# Side-chain substitutions in a minibinder against a SnoaL-like protein

The target is a bacterial SnoaL-like domain-containing protein.

Target sequence: MVSWVFSIVQIFYTHLQNEDYKSATQLCHEDFVFYLQLDSPIRGTDGFIESEKQNFDAFKGFQFTIEQIFTDKDSVAVFMIFDGNQPGTLMDIEPTGNQVRFSLMMLLKIQDGKIIEKRAHFDKADILR

Starting binder sequence: MSLAEYVAEEFEASGSDDKAQLMYRVFRRVKAENPGLSVIEVGEIANRLFIRVRAELRRRAAQ

In silico complex, binder last:
């Protein structure tokens, strides 16, 4: 059995972690759509990357940690932790930024070897700005 | 007692404060109770239950 779906998901989040958005979008279907909770869909990879970049730029040293992946044919549930810390400083300034740490579940659909749909589910009350 | 209240109570009794484990536990519970549903369908149900469980946990912490 080939775990290509598992590999696609792992590689995709590695690219996002490294802010390599070009590589991440190459794993996305041309009809890619992203839902952030119950919000209106963001269609296409350009809008998705703009949205993710805004979120990631808010926190220095952000990290994804994948806790568990479940697959069923071309459907995937990914359980992960986002941890957006302000890292310690090298400039003798004490960090006073907010730390955001929350769990989330990503529901993904794969079509033609590409991610065609991504839904992010989390508790909004856990999100700081 | 609602399911969300029951799950919240069960989670508190476990002694865990790991929110990632809570979402995973809710998903596994829904999956076990719905073996014929797809991962996506289970995930959507689990998300709705998780939100209610988190609200209940916040309510209990405010007492």
């Amino acid at each position: 059995m080939v775990s290509w779906v598992f590999s696609i998901v792992q590689i995709f989040y590695t690219h996002l972690q490294n802010e390599d958005y070009k590589s991440a979008t190459q794993l996305c279907h041309e009809d890619f759509v992203f839902y952030l909770q119950l919000d209106s869909p963001i269609r296409g990879t350009d809008g998705f990357i703009e949205s993710e970049k805004q979120n990631f730029d808010a926190f220095k040293g952000f990290q994804f940690t994948i806790e568990q992946i479940f697959t069923d044919k071309d459907s995937v549930a990914v359980f992960m932790i986002f941890d957006g810390n302000q890292p310690g400083t090298l400039m003798d300034i004490e960090p006073t930024g907010n730390q955001v740490r929350f769990s989330l579940m990503m529901l993904l659909k794969i079509q033609d070897g590409k991610i065609i749909e991504k839904r992010a589910h989390f508790d909004k009350a856990d999100i700081l700005r | 007692m609602s399911l969300a209240e029951y799950v919240a109570e069960e989670f508190e009794a476990s002694g865990s404060d790991d929110k990632a484990q809570l979402m995973y536990r809710v998903f596994r519970r829904v999956k076990a109770e719905n073996p014929g549903l797809s991962v996506i369908e289970v995930g959507e149900i689990a998300n709705r239950l998780f939100i209610r469980v988190r609200a209940e946990l916040r309510r209990r912490a405010a007492q």

All structures and outcomes are computed rather than measured, with each effect drawn from a comparison of predicted interfaces.

## Mutant 1

Changing isoleucine 40 to alanine and arginine 54 to methionine in the binder produces far looser predicted binding than the starting sequence, which remains the working design.

Both positions lie on helix 3. Ile40 rests against target Ser75 and Leu107, while Arg54 forms salt bridges with target Asp123 and Asp126. The mutant cannot be placed reliably on the target, so its contacts are unknown. Lost nonpolar bulk, lost positive charge or both could be responsible.

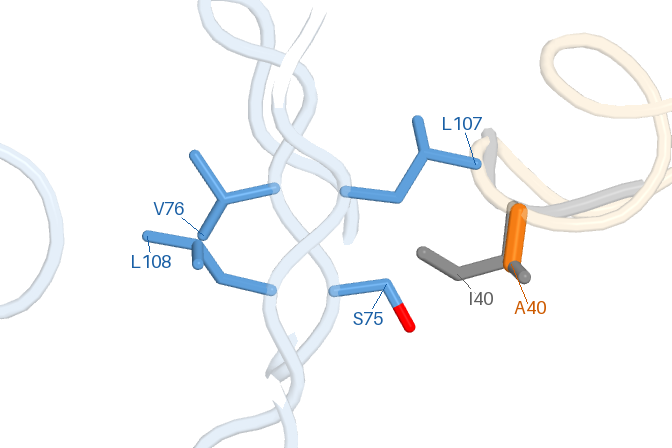
Isoleucine 40 to alanine, overlaid on the starting pose near target Ser75 and Leu107, with the old side chain gray, the new one orange and target residues blue. Here and below, any dashes link polar atoms that lie close in one sampled model; only those that persist from model to model count as bonds in the text.

## Mutant 2

As for phenylalanine 50 to tyrosine and isoleucine 51 to leucine, the binder ends up with better predicted binding, and this mutant becomes the working design.

On helix 3, Leu51 lies against target Asp123 as isoleucine did. Phe50 also lay against that aspartate, whereas Tyr50 only grazes target Ser103, Asp123 and Asp126. Binder Arg58 gains a salt bridge to target Asp126, and binder Lys19 loses one. A hydroxyl may suit this polar patch, but the contacts do not clearly explain the gain.

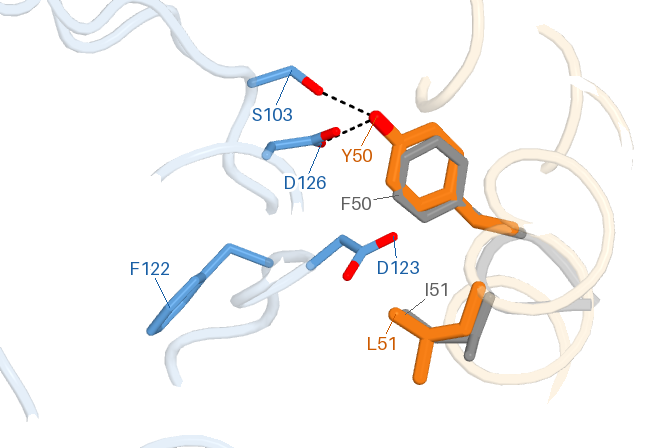
Phenylalanine 50 to tyrosine and isoleucine 51 to leucine, near target Ser103, Asp123 and Asp126.

## Mutant 3

Following the substitutions leucine 51 to isoleucine and arginine 54 to tryptophan, the binder is expected to bind far less tightly than the working design. Neither is kept.

No dependable binding arrangement emerges. Isoleucine merely restores the starting residue, while tryptophan puts a bulky, neutral ring where Arg54 paired with target Asp126. Losing that charge pair is a plausible cost, although the two effects are not separated.

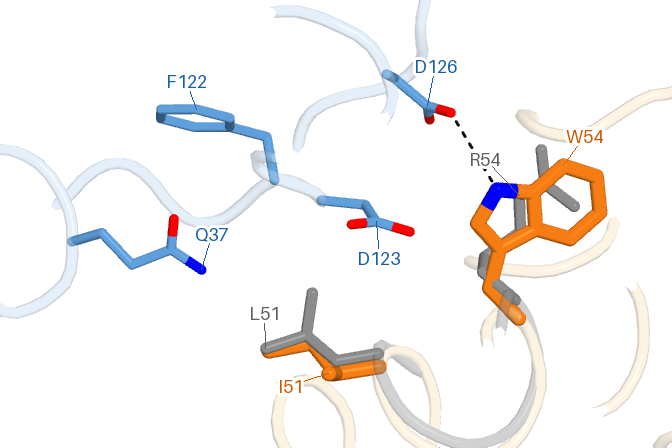
Leucine 51 to isoleucine and arginine 54 to tryptophan, near target Phe122, Asp123 and Asp126.

## Mutant 4

Changing methionine 23 to phenylalanine and asparagine 47 to histidine yields a binder predicted to grip the target more firmly than the working design. Both substitutions are carried forward.

On helix 2, Phe23 keeps methionine's contacts with target Phe79 and Met105 and adds Leu104 and His121, all strand residues. On helix 3, Asn47 hydrogen-bonded to target His121. His47 instead bonds to the backbone of target Phe122 while touching Gln37 and His121, and binder Glu44 exchanges its salt bridge to target Arg119 for a hydrogen bond to His121. The rings may fill this region more fully.

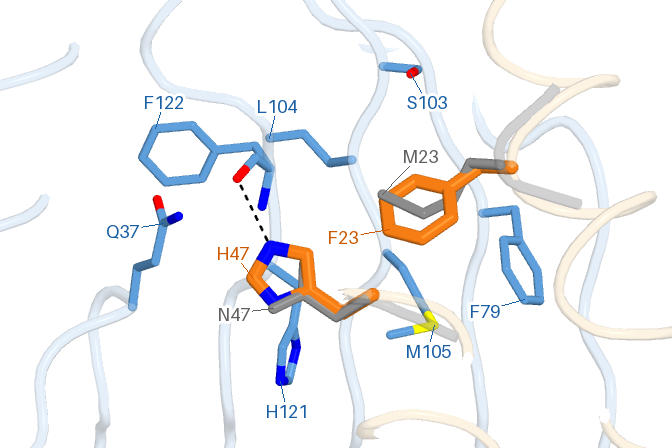
Methionine 23 to phenylalanine and asparagine 47 to histidine, near target Phe79, Met105, His121 and Phe122.

## Mutant 5

Compared with the working design, changing tyrosine 24 to phenylalanine and arginine 58 to lysine produces looser predicted binding. The mutant is set aside.

On helix 2, Phe24 stays against target Gln68 but trades Phe79 for Phe70. On helix 3, Arg58 bridged target Asp123 and Asp126 and touched Ala125, whereas Lys58 pairs only with Asp123. Arginine's broad charged group may span neighboring carboxylates better than lysine's amine, though position 24 could also contribute.

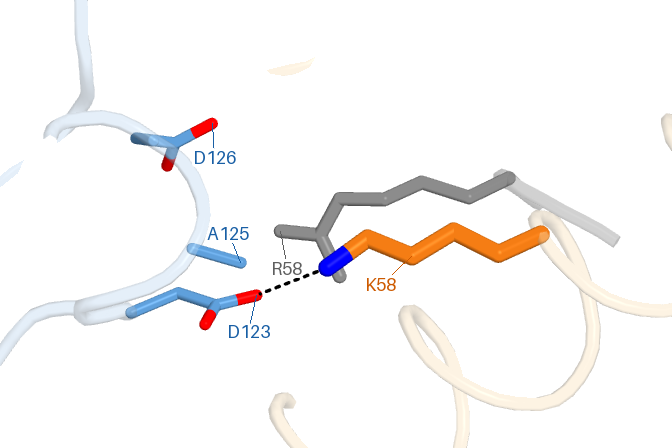
Arginine 58 to lysine, beside target Asp123, Ala125 and Asp126.

## Mutant 6

As for lysine 31 to phenylalanine and histidine 47 to asparagine, predicted binding ends up about as good as before. The working design stays unchanged.

Phe31, on helix 2, leans on target Phe70 as lysine did. Asn47 gives up the backbone bond to target Phe122 but recovers its bond to His121. Exchanging one hydrogen bond for another may explain the even result.

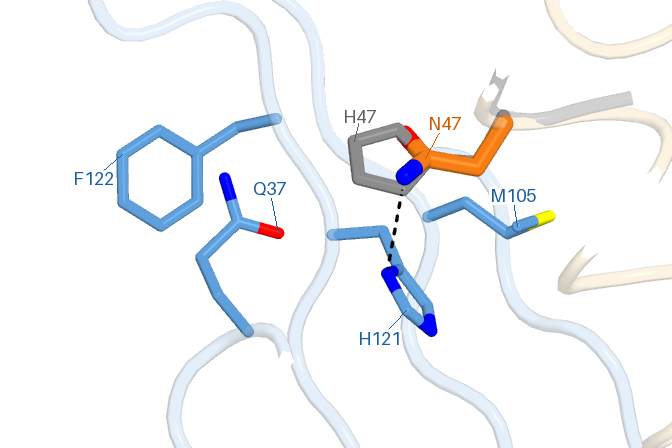
Histidine 47 to asparagine, beside target Gln37, His121 and Phe122.

## Mutant 7

Following lysine 31 to tyrosine and valine 39 to serine, the binder is predicted to hold the target far less tightly, and both substitutions are dropped.

Tyr31 preserves the contact with target Phe70. Val39, on helix 3, lay against target Phe70, Asp72 and Ser75, but Ser39 reaches only Phe70. A small polar side chain probably covers these strands poorly. An aromatic residue at binder position 31 appears tolerable in mutant 6, which supports this reading without proving it.

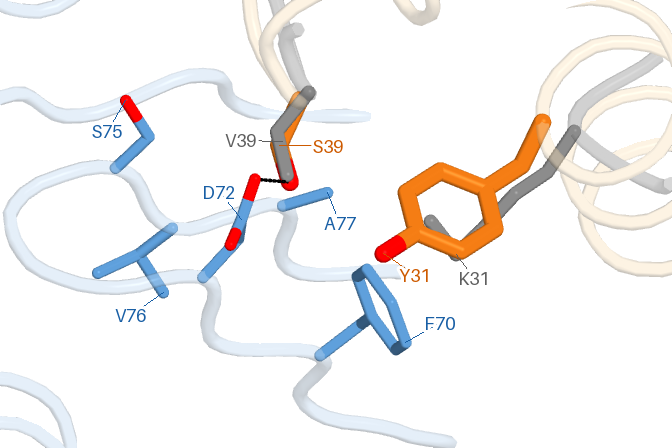
Lysine 31 to tyrosine and valine 39 to serine, near target Phe70, Asp72 and Ser75.

## Mutant 8

Changing tyrosine 24 to phenylalanine and tyrosine 50 to alanine yields a far weaker modelled grip than that of the working design, which is retained.

Phe24 keeps tyrosine's contacts with target Gln68 and Phe79. Tyr50 hydrogen-bonds to target Asp126 in the working design, whereas Ala50 finds no lasting partner. Binder Phe23 also loses touch with target Leu104 and Met105. Removing the large side chain at position 50 may loosen the wider interface, but Phe24 also appears in the weaker mutant 5 and may share the blame.

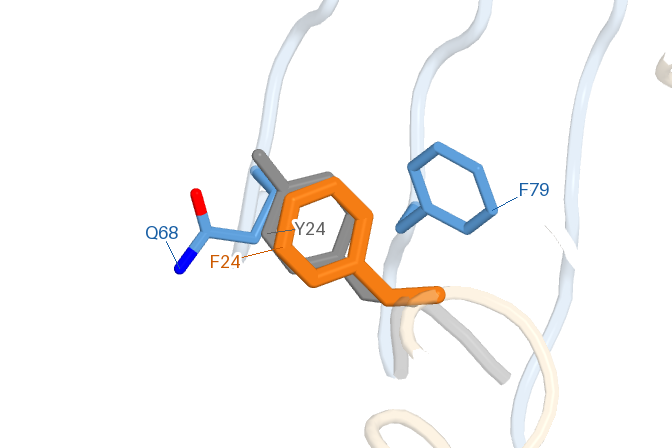
Tyrosine 24 to phenylalanine, beside target Gln68 and Phe79.

## Mutant 9

Changing alanine 20 to glutamate and glutamine 21 to arginine produces predicted binding roughly equivalent to that of the working design. Neither is adopted.

On helix 2, Glu20 keeps alanine's contact with target Ile81 and adds a salt bridge to Arg101 and a backbone hydrogen bond to Ser103. Arg21 only brushes target Glu67, where glutamine had no stable contact. Binder Arg58 meanwhile loses its bridge to target Asp126. Gains and losses may cancel, and exposed charge pairs often add little because water competes for them.

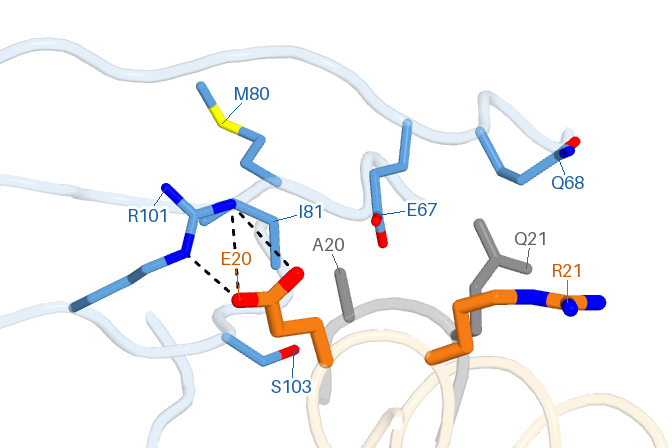
Alanine 20 to glutamate and glutamine 21 to arginine, near target Glu67, Ile81, Arg101 and Ser103.

## Mutant 10

As for leucine 51 to tyrosine and arginine 54 to tyrosine, the binder ends up far worse in predicted binding, so the working design stands.

Leu51 touched target Asp123 and Arg54 paired with target Asp126, but the mutant's placement is too uncertain to assign contacts. Methionine, tryptophan and tyrosine at position 54 all accompany this kind of result. The acidic patch therefore seems to favor a positive partner, although each mutant carries a second substitution.

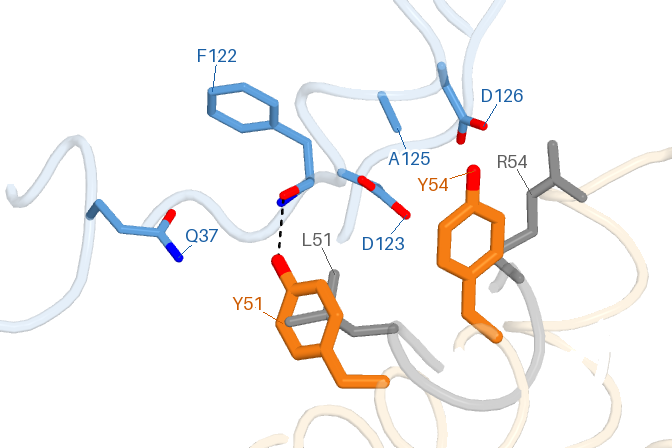
Leucine 51 and arginine 54 each to tyrosine, near target Phe122, Asp123 and Asp126.

## Mutant 11

Following phenylalanine 23 to isoleucine and tyrosine 50 to leucine, the binder is expected to bind much less tightly. The mutant is discarded.

Ile23 touches target Phe79 and Ser103 but loses Leu104, Met105 and His121. Leu50 settles against target His121 and cannot make tyrosine's hydrogen bond to Asp126. The shorter reach of isoleucine, which branches near the backbone, and the missing hydroxyl are both plausible costs.

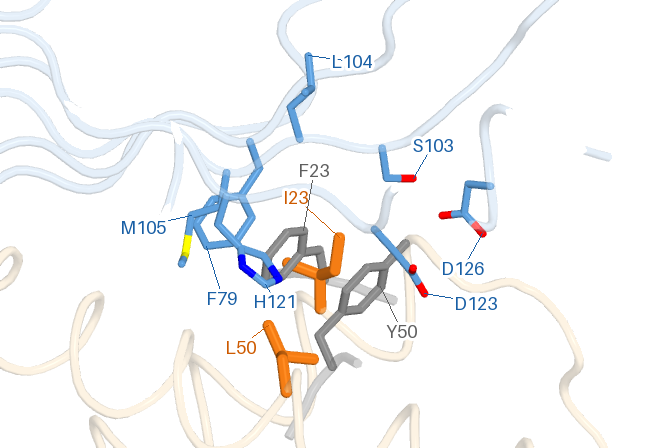
Phenylalanine 23 to isoleucine and tyrosine 50 to leucine, near target Phe79, Leu104, His121 and Asp126.

## Mutant 12

Changing phenylalanine 23 to methionine and tyrosine 24 to isoleucine yields a binder predicted to grip more firmly. It becomes the working design.

Met23, the starting residue, contacts target Phe79, Ser103 and Leu104, giving up Met105 and His121. Ile24 keeps target Gln68 and Phe79 and adds Phe70. Binder Arg28 now meets that same Phe70, and the backbone of binder Val39 hydrogen-bonds to target Asp72. Less bulky side chains may let the helices settle better on the strands. The result also cautions against crediting Phe23 alone for the gain in mutant 4.

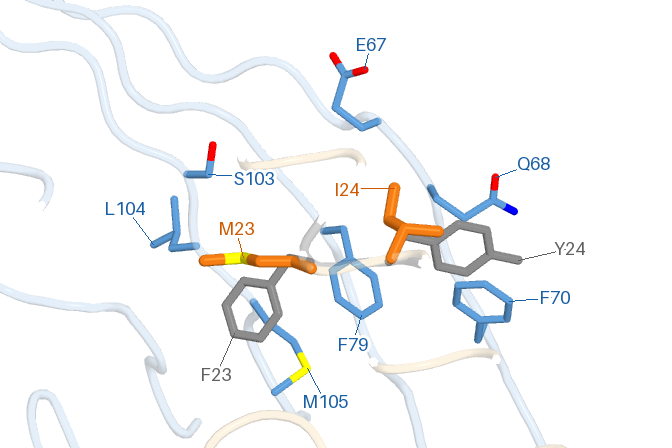
Phenylalanine 23 to methionine and tyrosine 24 to isoleucine, near target Gln68, Phe70, Phe79 and Leu104.

## Mutant 13

Compared with the working design, changing glutamate 44 to methionine and arginine 58 to tryptophan produces far looser predicted binding. Neither is kept.

On helix 3, Met44 touches target Leu107 and Arg119 but lacks glutamate's salt bridge to Arg119 and hydrogen bond to His121. Trp58 lies against target Ala125 and Arg129, without arginine's bridges to Asp123 and Asp126. The new packing apparently cannot repay the loss of charge pairing at both sites.

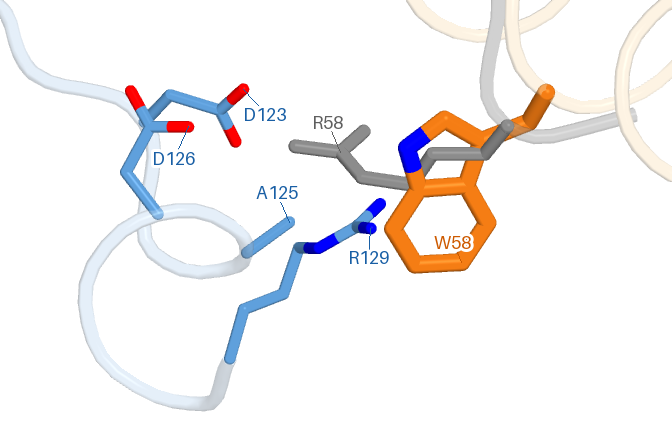
Arginine 58 to tryptophan, beside target Asp123, Ala125, Asp126 and Arg129.

## Mutant 14

As for glutamate 44 to leucine and histidine 47 to asparagine, the binder is modelled as binding about as well as before. The working design is retained.

Leu44 keeps only the contact with target Leu107. Asn47 loses histidine's contact with target Phe122 but supplies a hydrogen bond to His121, perhaps replacing the one from glutamate. The salt bridge at position 44 thus seems dispensable here, hinting that position 58 matters more in mutant 13.

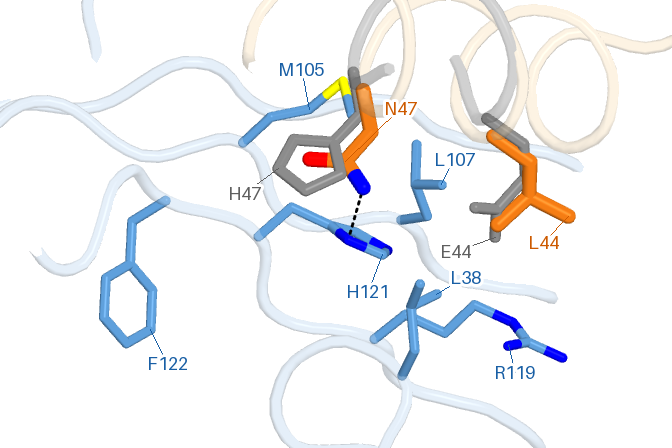
Glutamate 44 to leucine and histidine 47 to asparagine, near target Leu107, Arg119 and His121.

## Mutant 15

Following histidine 47 to threonine and leucine 51 to phenylalanine, the binder is predicted to bind far less tightly, and the pair is dropped.

Thr47 touches target His121 but offers neither histidine's contact with Phe122 nor asparagine's hydrogen bond. Phe51 reaches target Phe122 as well as Asp123, yet binder Tyr50 and Arg58 both lose their bonds to target Asp126. Threonine may be too short, or the larger ring may displace this part of helix 3.

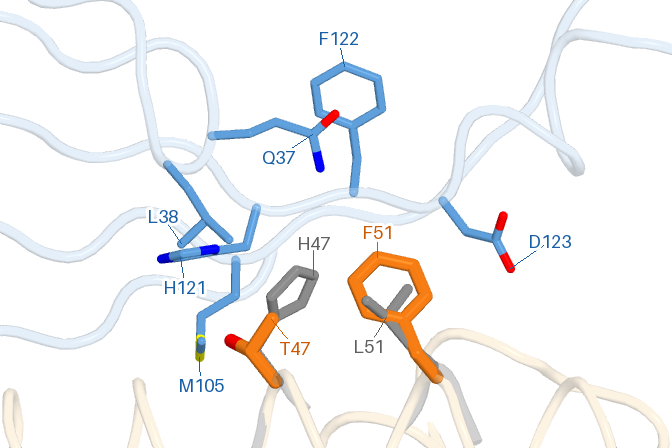
Histidine 47 to threonine and leucine 51 to phenylalanine, near target His121, Phe122 and Asp123.

## Mutant 16

Changing alanine 20 to threonine and histidine 47 to asparagine yields a binder expected to grip about as firmly as the working design. Neither is adopted.

Thr20 keeps alanine's contacts, touches target Glu67 and adds a side-chain hydrogen bond to Ser103. Asn47 again bonds to target His121, while binder Tyr50 loses its bond to target Asp126. As in mutant 9, added contacts at position 20 come with no clear net benefit.

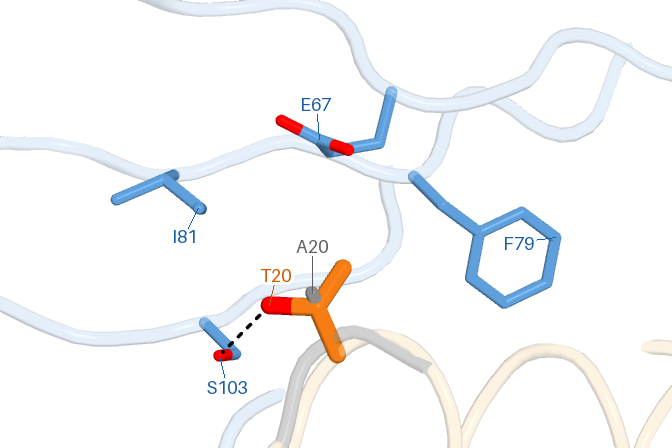
Alanine 20 to threonine, beside target Glu67, Ile81 and Ser103.

## What the predictions favor

The best design in the series is mutant 12, with far better predicted binding than the start. It differs from the starting binder in carrying Ile24, His47, Tyr50 and Leu51.

Final binder sequence: MSLAEYVAEEFEASGSDDKAQLMIRVFRRVKAENPGLSVIEVGEIAHRLYLRVRAELRRRAAQ

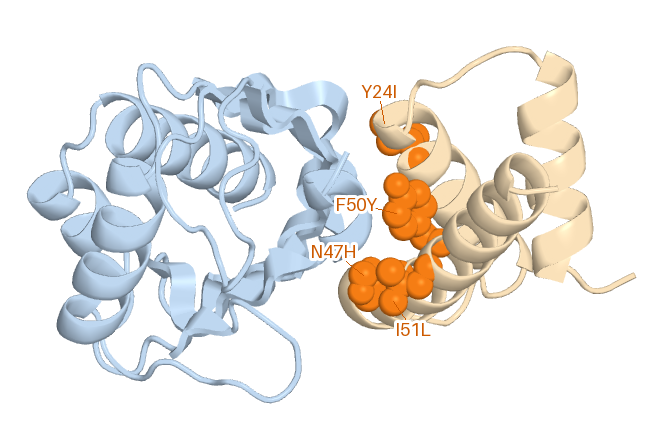
The final complex, with the target pale blue, the binder pale orange and side chains that differ from the start as orange spheres.

Because substitutions come in pairs, preferences at single positions are inferences. Against the target's strands, the predictions favor a largely nonpolar binder face: Met23, Ile24 and Phe27 around target Phe70 and Phe79, with binder Val39 and Ile40 near target Ser75. Phenylalanine also serves at binder position 23 alongside Tyr24.

Near target His121, they favor histidine or asparagine at binder position 47. At target Asp123 and Asp126, they favor binder Arg54 and Arg58 for charge pairing, Tyr50 for hydrogen bonding and a moderately sized Leu51 for packing. Binder positions 20, 21, 31 and 44 appear more permissive.

The predictions argue against neutral replacements for either arginine, aromatic rings at position 51, alanine or leucine at 50, isoleucine at 23, threonine at 47, and smaller side chains at 39 or 40. Overall, they favor close nonpolar packing on the strands combined with arginines facing the acidic patch.